The target is a CdiI immunity protein domain-containing protein from Gemmataceae.

Target sequence: MRAKEKYPHLWQFLAGYFHQDFLDDYESPDAAIAAFISEHTPDEIRTVCKELDEVIPLMEQMEDPHKFFSVDLGCEYYTRADGLTEVEWLRHVRKQLGCDQL

Starting minibinder sequence: GIPEEVVERLLEEARRSPAEGLEVLARVLRRFDDFSQRQAYRVVKVVMEEVPKDREKARDFVRLIRENLPPMMARAYVRRFERRYGLRVAA

Predicted structure:
């Protein structure tokens, strides 16, 4: 089963808000996260949170999570340029979405 | 993914007019899973730039996106379109 079929809400969030030119639309990665929050219901955000809780441990076990992150989940944000691994950034996303409060 | 030269031909066709842009978009959305995310984005972007030249075609663009993409992805594209081009989609 493809990642976008198994994690469809996380895939939509990442591929939709973190496309090739996302910094033309948003001042920063945090601004793109904030836009997603402002444009979605708590229930929709909760679906992304549930999928993050599955994907983060999966990616922690991968030798090279970059390909899974960029190709399978469709995220064009290159987190390593800002000193973060993909998993570190996804933990930050989880916090910004307020996943523990949902 | 689709061969890159096919993507380039689709992009050239989409730039010719708003009507041709919508026709390209409809074809791409019918085969959306065959495109890489980068390829699909490039096509949507070109069509998004062309259709504002014709208000009816701009409305048709939003309808096609909403009808053929998953809801959160569609919302991302529609909100970007409305912000960037100053358009509001009538209910």
């Amino acid at each position: 089963m493809r990642a976008k079929e198994k994690y469809p809400h996380l895939w939509q969030f990442l591929a939709g808000y973190f496309h090739q030119d996302f910094l033309d639309d948003y001042e920063s990665p945090d601004a793109a996260i904030a836009a997603f929050i402002s444009e979605h219901t708590p229930d929709e955000i909760r679906t992304v949170c549930k999928e993050l809780d599955e994907v983060i441990p999966l990616m922690e076990q991968m030798e090279d999570p970059h390909k899974f992150f960029s190709v399978d989940l469709g995220c064009e944000y290159y987190t390593r340029a800002d000193g973060l691994t993909e998993v570190e950034w996804l933990r930050h996303v989880r916090k910004q979405l307020g996943c523990d409060q949902l | 993914g689709i061969p890159e030269e096919v993507v380039e031909r689709l992009l050239e066709e989409a730039r010719r007019s708003p009507a041709e842009g919508l026709e390209v978009l409809a074809r791409v959305l019918r085969r959306f899973d065959d495109f890489s995310q980068r390829q699909a984005y490039r096509v949507v972007k070109v069509v998004m730039e062309e259709v504002p030249k014709d208000r009816e075609k701009a409305r048709d663009f939003v309808r096609l996106i909403r009808e053929n993409l998953p809801p959160m992805m569609a919302r991302a594209y529609v909100r970007r379109f409305e912000r960037r081009y100053g358009l509001r989609v009538a209910a």

All structures and outcomes here are model predictions, and none has been tested in an experiment.

The first mutant carries M72L, with the starting design as the reference. The binder's M72, on helix 5, nestles among the target's H9, Q12, F36, H40, E44 and V48. The predicted consequence of M72L is preserved binding. Leucine gives up V48 but keeps the other neighbours and a backbone hydrogen bond to target Q12, so a similar hydrophobic side chain seems to serve. M72 stays.

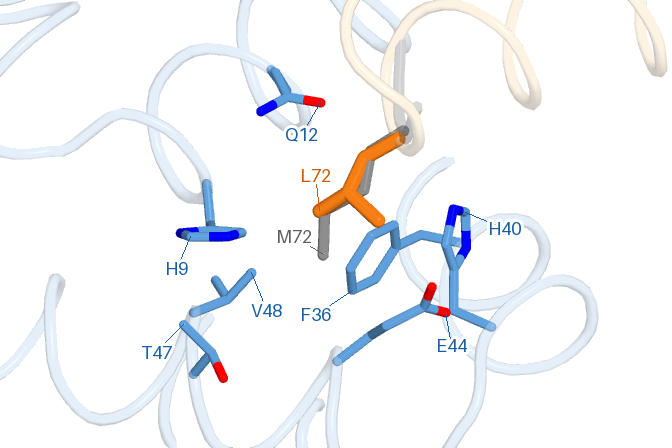
M72L beside target H9, Q12, F36, H40 and V48, with the old side chain gray, the new one orange and target residues blue. These views use one predicted model apiece and draw its polar contacts as dashes; the discussion ignores those that don't recur across predictions.

Next comes Q37N in binder helix 3, where glutamine rests against the target's W11. Once Q37N is introduced, the design is predicted to bind more tightly. Asparagine hydrogen-bonds to target W11 and the backbone of V71, and lies against G74. The amide is the same, but a side chain one carbon shorter apparently places it where it can find partners. This mutant becomes the reference.

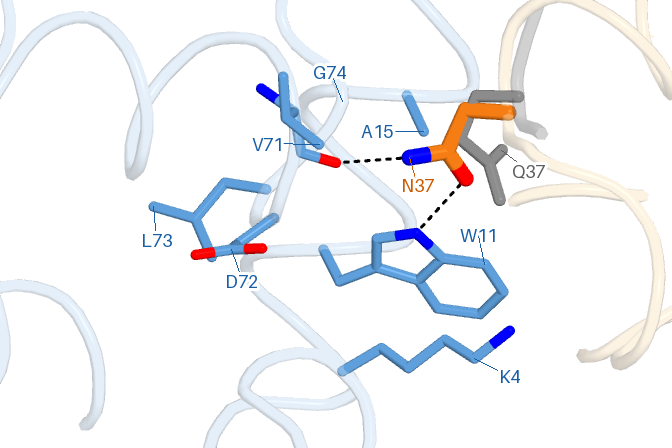
Q37N with target W11, V71 and G74.

The binder's neighbouring R38 contacts target Q20 and forms a salt bridge with E76. R38K brings no change in predicted binding. Lysine still touches both residues and keeps the backbone hydrogen bond to Q20, but the salt bridge goes, which suggests that this charge pair contributes little. R38 is kept.

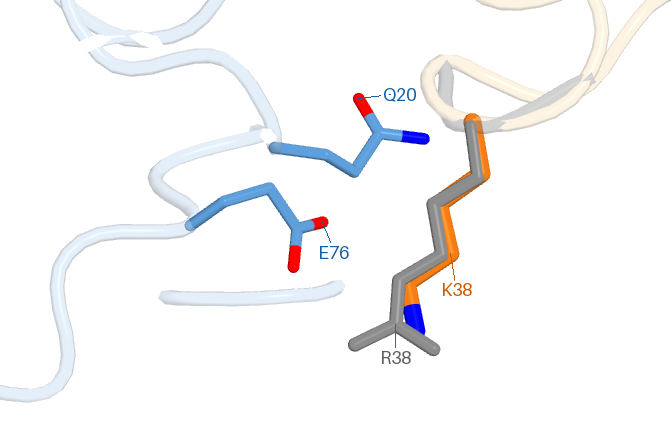
R38K with target Q20 and E76.

R75W alters a helix 5 arginine that lies along the target's E39 and H40, hydrogen-bonds to both and pairs with the charge of E44. The modelled consequence is weakened binding. Tryptophan retains only a contact with H40. A large, rigid ring probably fits poorly on this polar patch, and it replaces none of the polar interactions. The reference keeps R75.

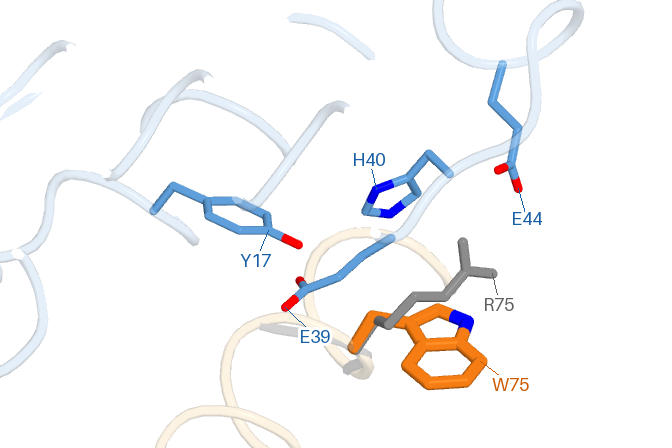
R75W with target E39, H40 and E44.

A76I enlarges the next binder residue, an alanine facing target G16 and Y17. With isoleucine in place, the design is expected to be a tighter binder. The partners are unchanged, while binder M73 and R80 now also reach G16. Because glycine has no side chain, it can leave a hollow on a helix surface, and isoleucine plausibly fills this one better than alanine does. A76I joins Q37N in the reference.

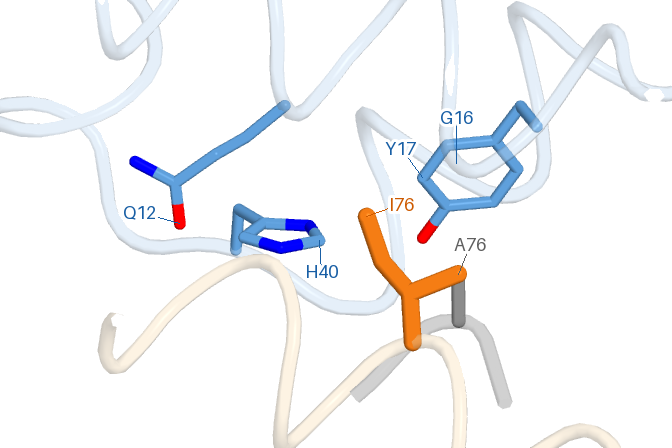
A76I with target Q12, G16, Y17 and H40.

I76V trims a carbon from that isoleucine over target G16 and Y17. The prediction for I76V is a worse binder. Valine touches the same residues, and binder R75 loses its hydrogen bond to target H40. Valine branches close to the backbone just as isoleucine does, so the likely shortfall is reach: it leaves part of the space unfilled. I76 stays.

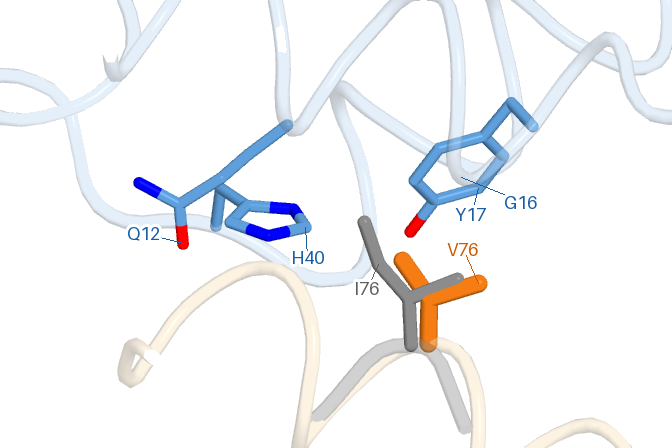
I76V with target Q12, G16, Y17 and H40.

Farther along helix 5, R84H replaces an arginine that forms a salt bridge with the target's D25. Its computed consequence is weakened binding. Histidine touches and hydrogen-bonds to D25, but it is shorter and mostly uncharged at neutral pH, so it is probably a poorer partner for this acidic surface. The salt bridge from binder K45 to target D21 also disappears. R84 is retained.

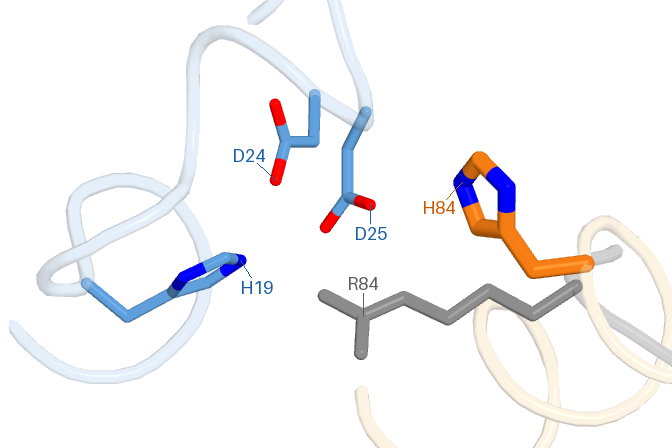
R84H with target H19, D24 and D25.

I76M returns to the isoleucine seated on target G16 and Y17. Once methionine is introduced, predicted binding becomes far weaker. It touches the same pair, yet binder M73 loses target G16 and the more distant F32 loses W11. A longer, unbranched chain may fit the hollow badly and nudge the binder out of position. Together, the variants here suggest that shape matters as well as hydrophobicity. The reference keeps I76.

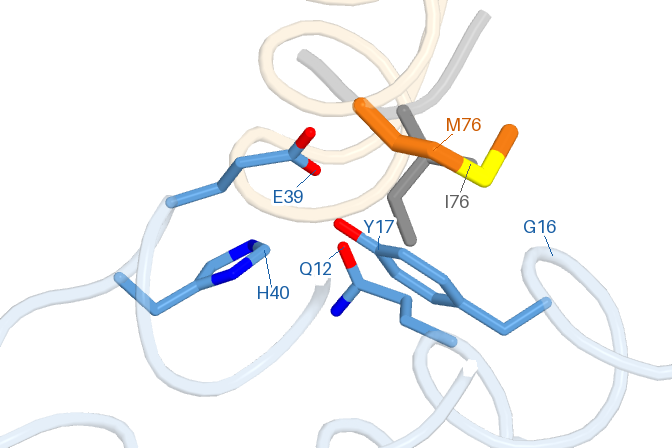
I76M with target G16, Y17, E39 and H40.

The next mutant combines R42A and R80Q. The binder's R42 only grazes target Q20, whereas R80 touches H19, hydrogen-bonds to the G16 backbone and forms a salt bridge with D25. The pair yields a better binder in the prediction. A42 remains marginal. Q80 keeps the G16 bond, lies against D25 and adds a hydrogen bond to Y26, while binder Y41 lets go of target D21. A compact amide may suit this spot, but neither replacement is tried alone, so the credit cannot be divided. Both enter the reference.

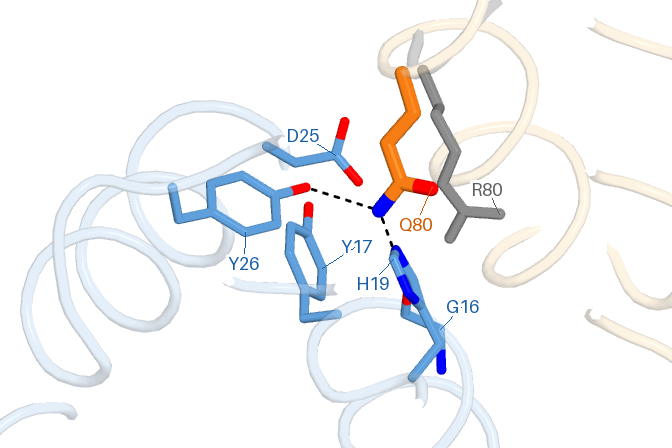
R80Q with target G16, H19, D25 and Y26.

S36E and M73L also arrive together. The binder's S36, in a loop, has no lasting target contact, while M73 spreads across target W11, Q12, A15 and G16. The expected consequence is preserved binding. E36 likewise finds no partner, and L73 holds W11 and Q12 without reaching A15 or G16. The retained contacts may be the more useful ones. Neither replacement is carried forward.

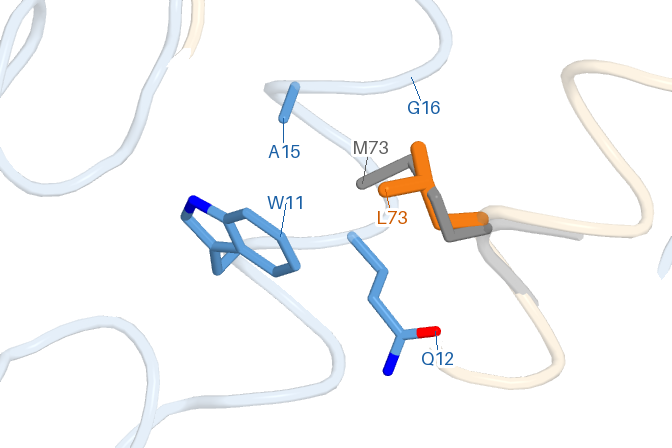
M73L with target W11, Q12, A15 and G16.

R79K exchanges positive side chains at a helix 5 position that leans on the target's E39. With R79K, the design is modelled as neither a tighter nor a weaker binder. Lysine makes the same contact, so either long, basic side chain seems adequate beside this glutamate. R79 stays.

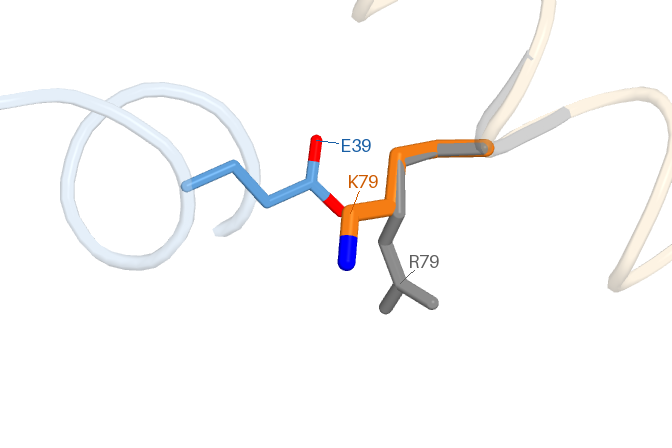
R79K with target E39.

M73L now appears alone, again replacing the methionine that covers target W11, Q12, A15 and G16. It produces no change in computed binding. Leucine once more keeps W11 and Q12, including the backbone hydrogen bond to Q12, and gives up the other contacts. Its tolerance therefore does not depend on S36E, and methionine's extra reach appears dispensable. The reference is unchanged.

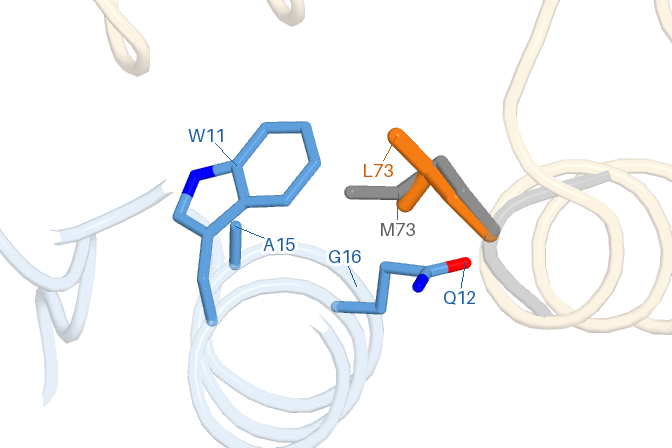
M73L on its own, with target W11, Q12, A15 and G16.

A91Q changes the binder's last residue, which has no steady contact with the target. The predicted consequence is preserved binding. Glutamine finds no partner either, presumably because this end of the chain lies outside the interface. A91 is kept.

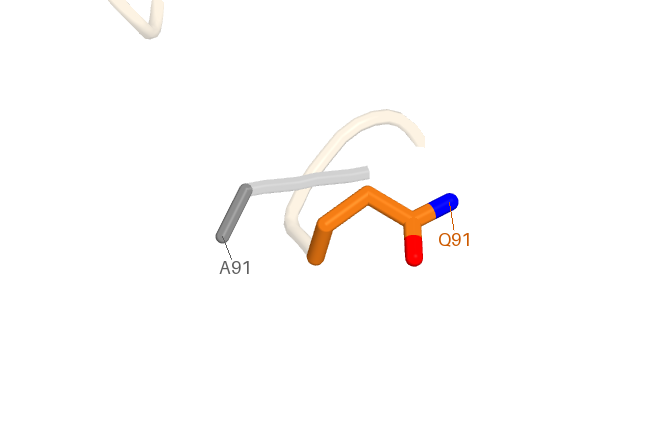
A91Q, with no target residue close enough to be drawn.

K53G removes a helix 3 side chain that does not engage the target. Once glycine is introduced, expected binding is neither tighter nor weaker. G53 makes no contact of its own, and although binder K45 gains a salt bridge with target D24, some helix 5 contacts lapse. Glycine often destabilises helices, but no net cost shows here. K53 remains.

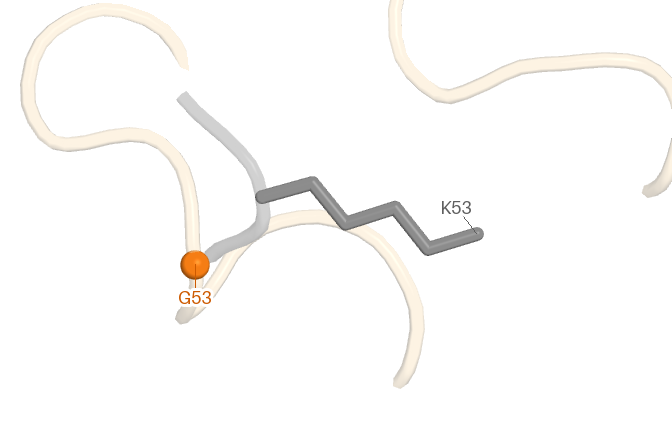
K53G, with no target residue near enough to show.

N68Y puts an aromatic ring in binder helix 4, where asparagine has no regular target partner. The prediction is no change in binding. Tyrosine makes no lasting contact either, and extra bulk is unlikely to help with nothing to settle against. The replacement is set aside.

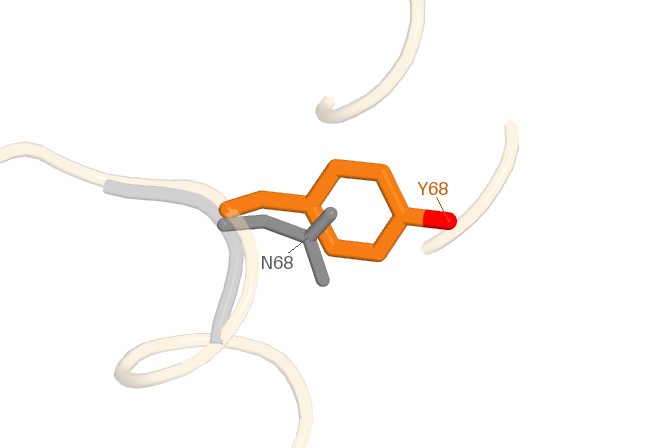
N68Y, with no target residue within drawing range.

E20A takes a negative charge from binder helix 2, at another position without a steady target contact. Its modelled consequence is preserved binding. Alanine also stays clear of the target, and the charge was probably too remote to matter. E20 stays.

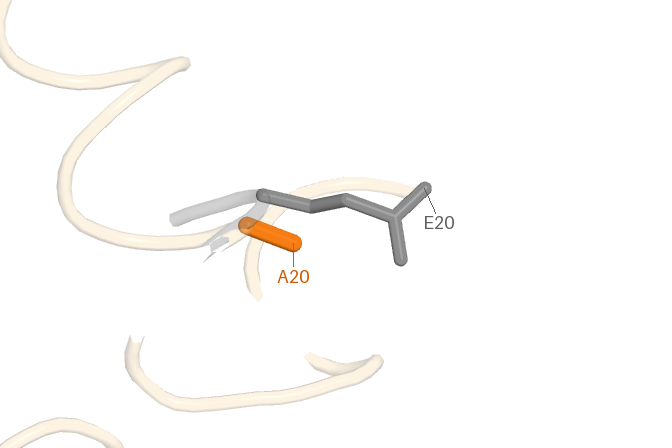
E20A, with no target residue close enough to appear.

R75I and Q80F make two polar positions on helix 5 hydrophobic. The binder's R75 hydrogen-bonds to target H40 and pairs with E44, and Q80 hydrogen-bonds to Y26 and the G16 backbone. With both replacements, the design is predicted to be a far weaker binder. I75 merely touches H40, and F80 lies against H19, D25 and Y26, with all those polar bonds gone. Covering polar groups without offering them partners is a likely cost, though this mutant cannot show which replacement is responsible. Both are dropped.

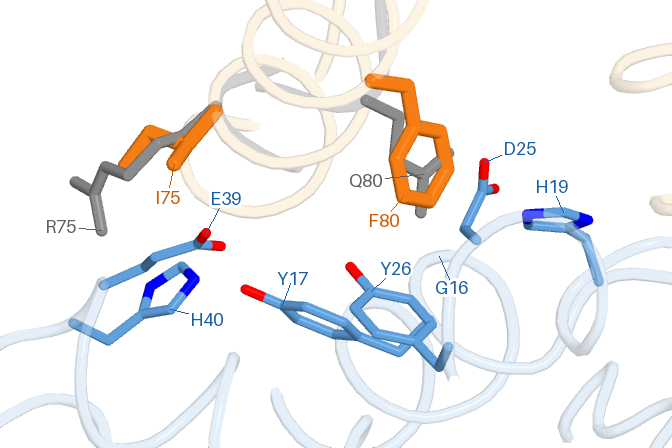
R75I and Q80F with target G16, H19, D25, Y26, E39 and H40.

L11V in binder helix 1 is paired with Y77L in helix 5, and neither original residue holds a steady contact with the target. Computed binding shows no change. The smaller side chains make no such contacts either, so the interface seems indifferent to this pair. The reference keeps L11 and Y77.

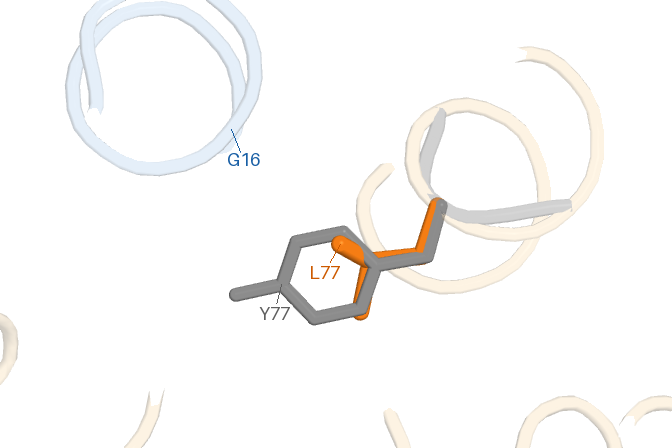
Y77L with target G16.

R75T shortens the arginine that bonds with the target's H40 and E44. The predicted consequence of R75T is preserved binding. Threonine only brushes E39 and H40, so arginine's hydrogen bond and salt bridge appear dispensable. This refines the reading of R75W: its penalty more likely comes from the bulky ring than from the lost charge. It also raises suspicion of Q80F in the double mutant, although isoleucine at 75 is never tried alone. R75 stays.

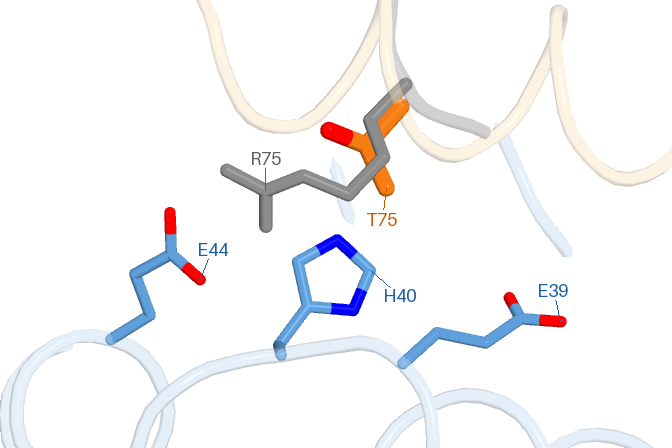
R75T with target E39, H40 and E44.

The best design overall carries Q37N, R42A, A76I and R80Q. It is predicted to bind far better than the starting design, with a confidently modelled interface.

Final sequence: GIPEEVVERLLEEARRSPAEGLEVLARVLRRFDDFSNRQAYAVVKVVMEEVPKDREKARDFVRLIRENLPPMMARIYVRQFERRYGLRVAA

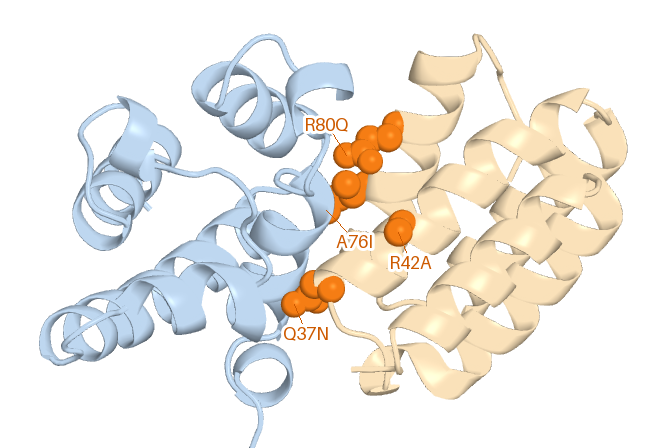
The final complex, with the target pale blue, the binder pale orange and side chains that differ from the start as orange spheres.

For this target, the predictions favor a closely fitted hydrophobic centre on binder helix 5, surrounded by polar side chains. Position 76, over target G16 and Y17, is choosy: isoleucine does better than alanine or valine, and much better than methionine. Positions 72 and 73, around target Q12 and reaching F36 and W11 respectively, each accept methionine or leucine. On helix 3, position 37 favors asparagine, which hydrogen-bonds to target W11 and the V71 backbone.

Near target D25 and Y26, the predictions favor arginine over histidine at binder position 84, and glutamine at 80, the latter supported only in combination with alanine at 42. Binder positions 38 and 79 take arginine or lysine, and 75 takes arginine or threonine, so not every salt bridge is needed. The choices to avoid are tryptophan at 75 and the hydrophobic pairing of I75 with F80. Replacements tried at positions that never engage the target bring no predicted gain.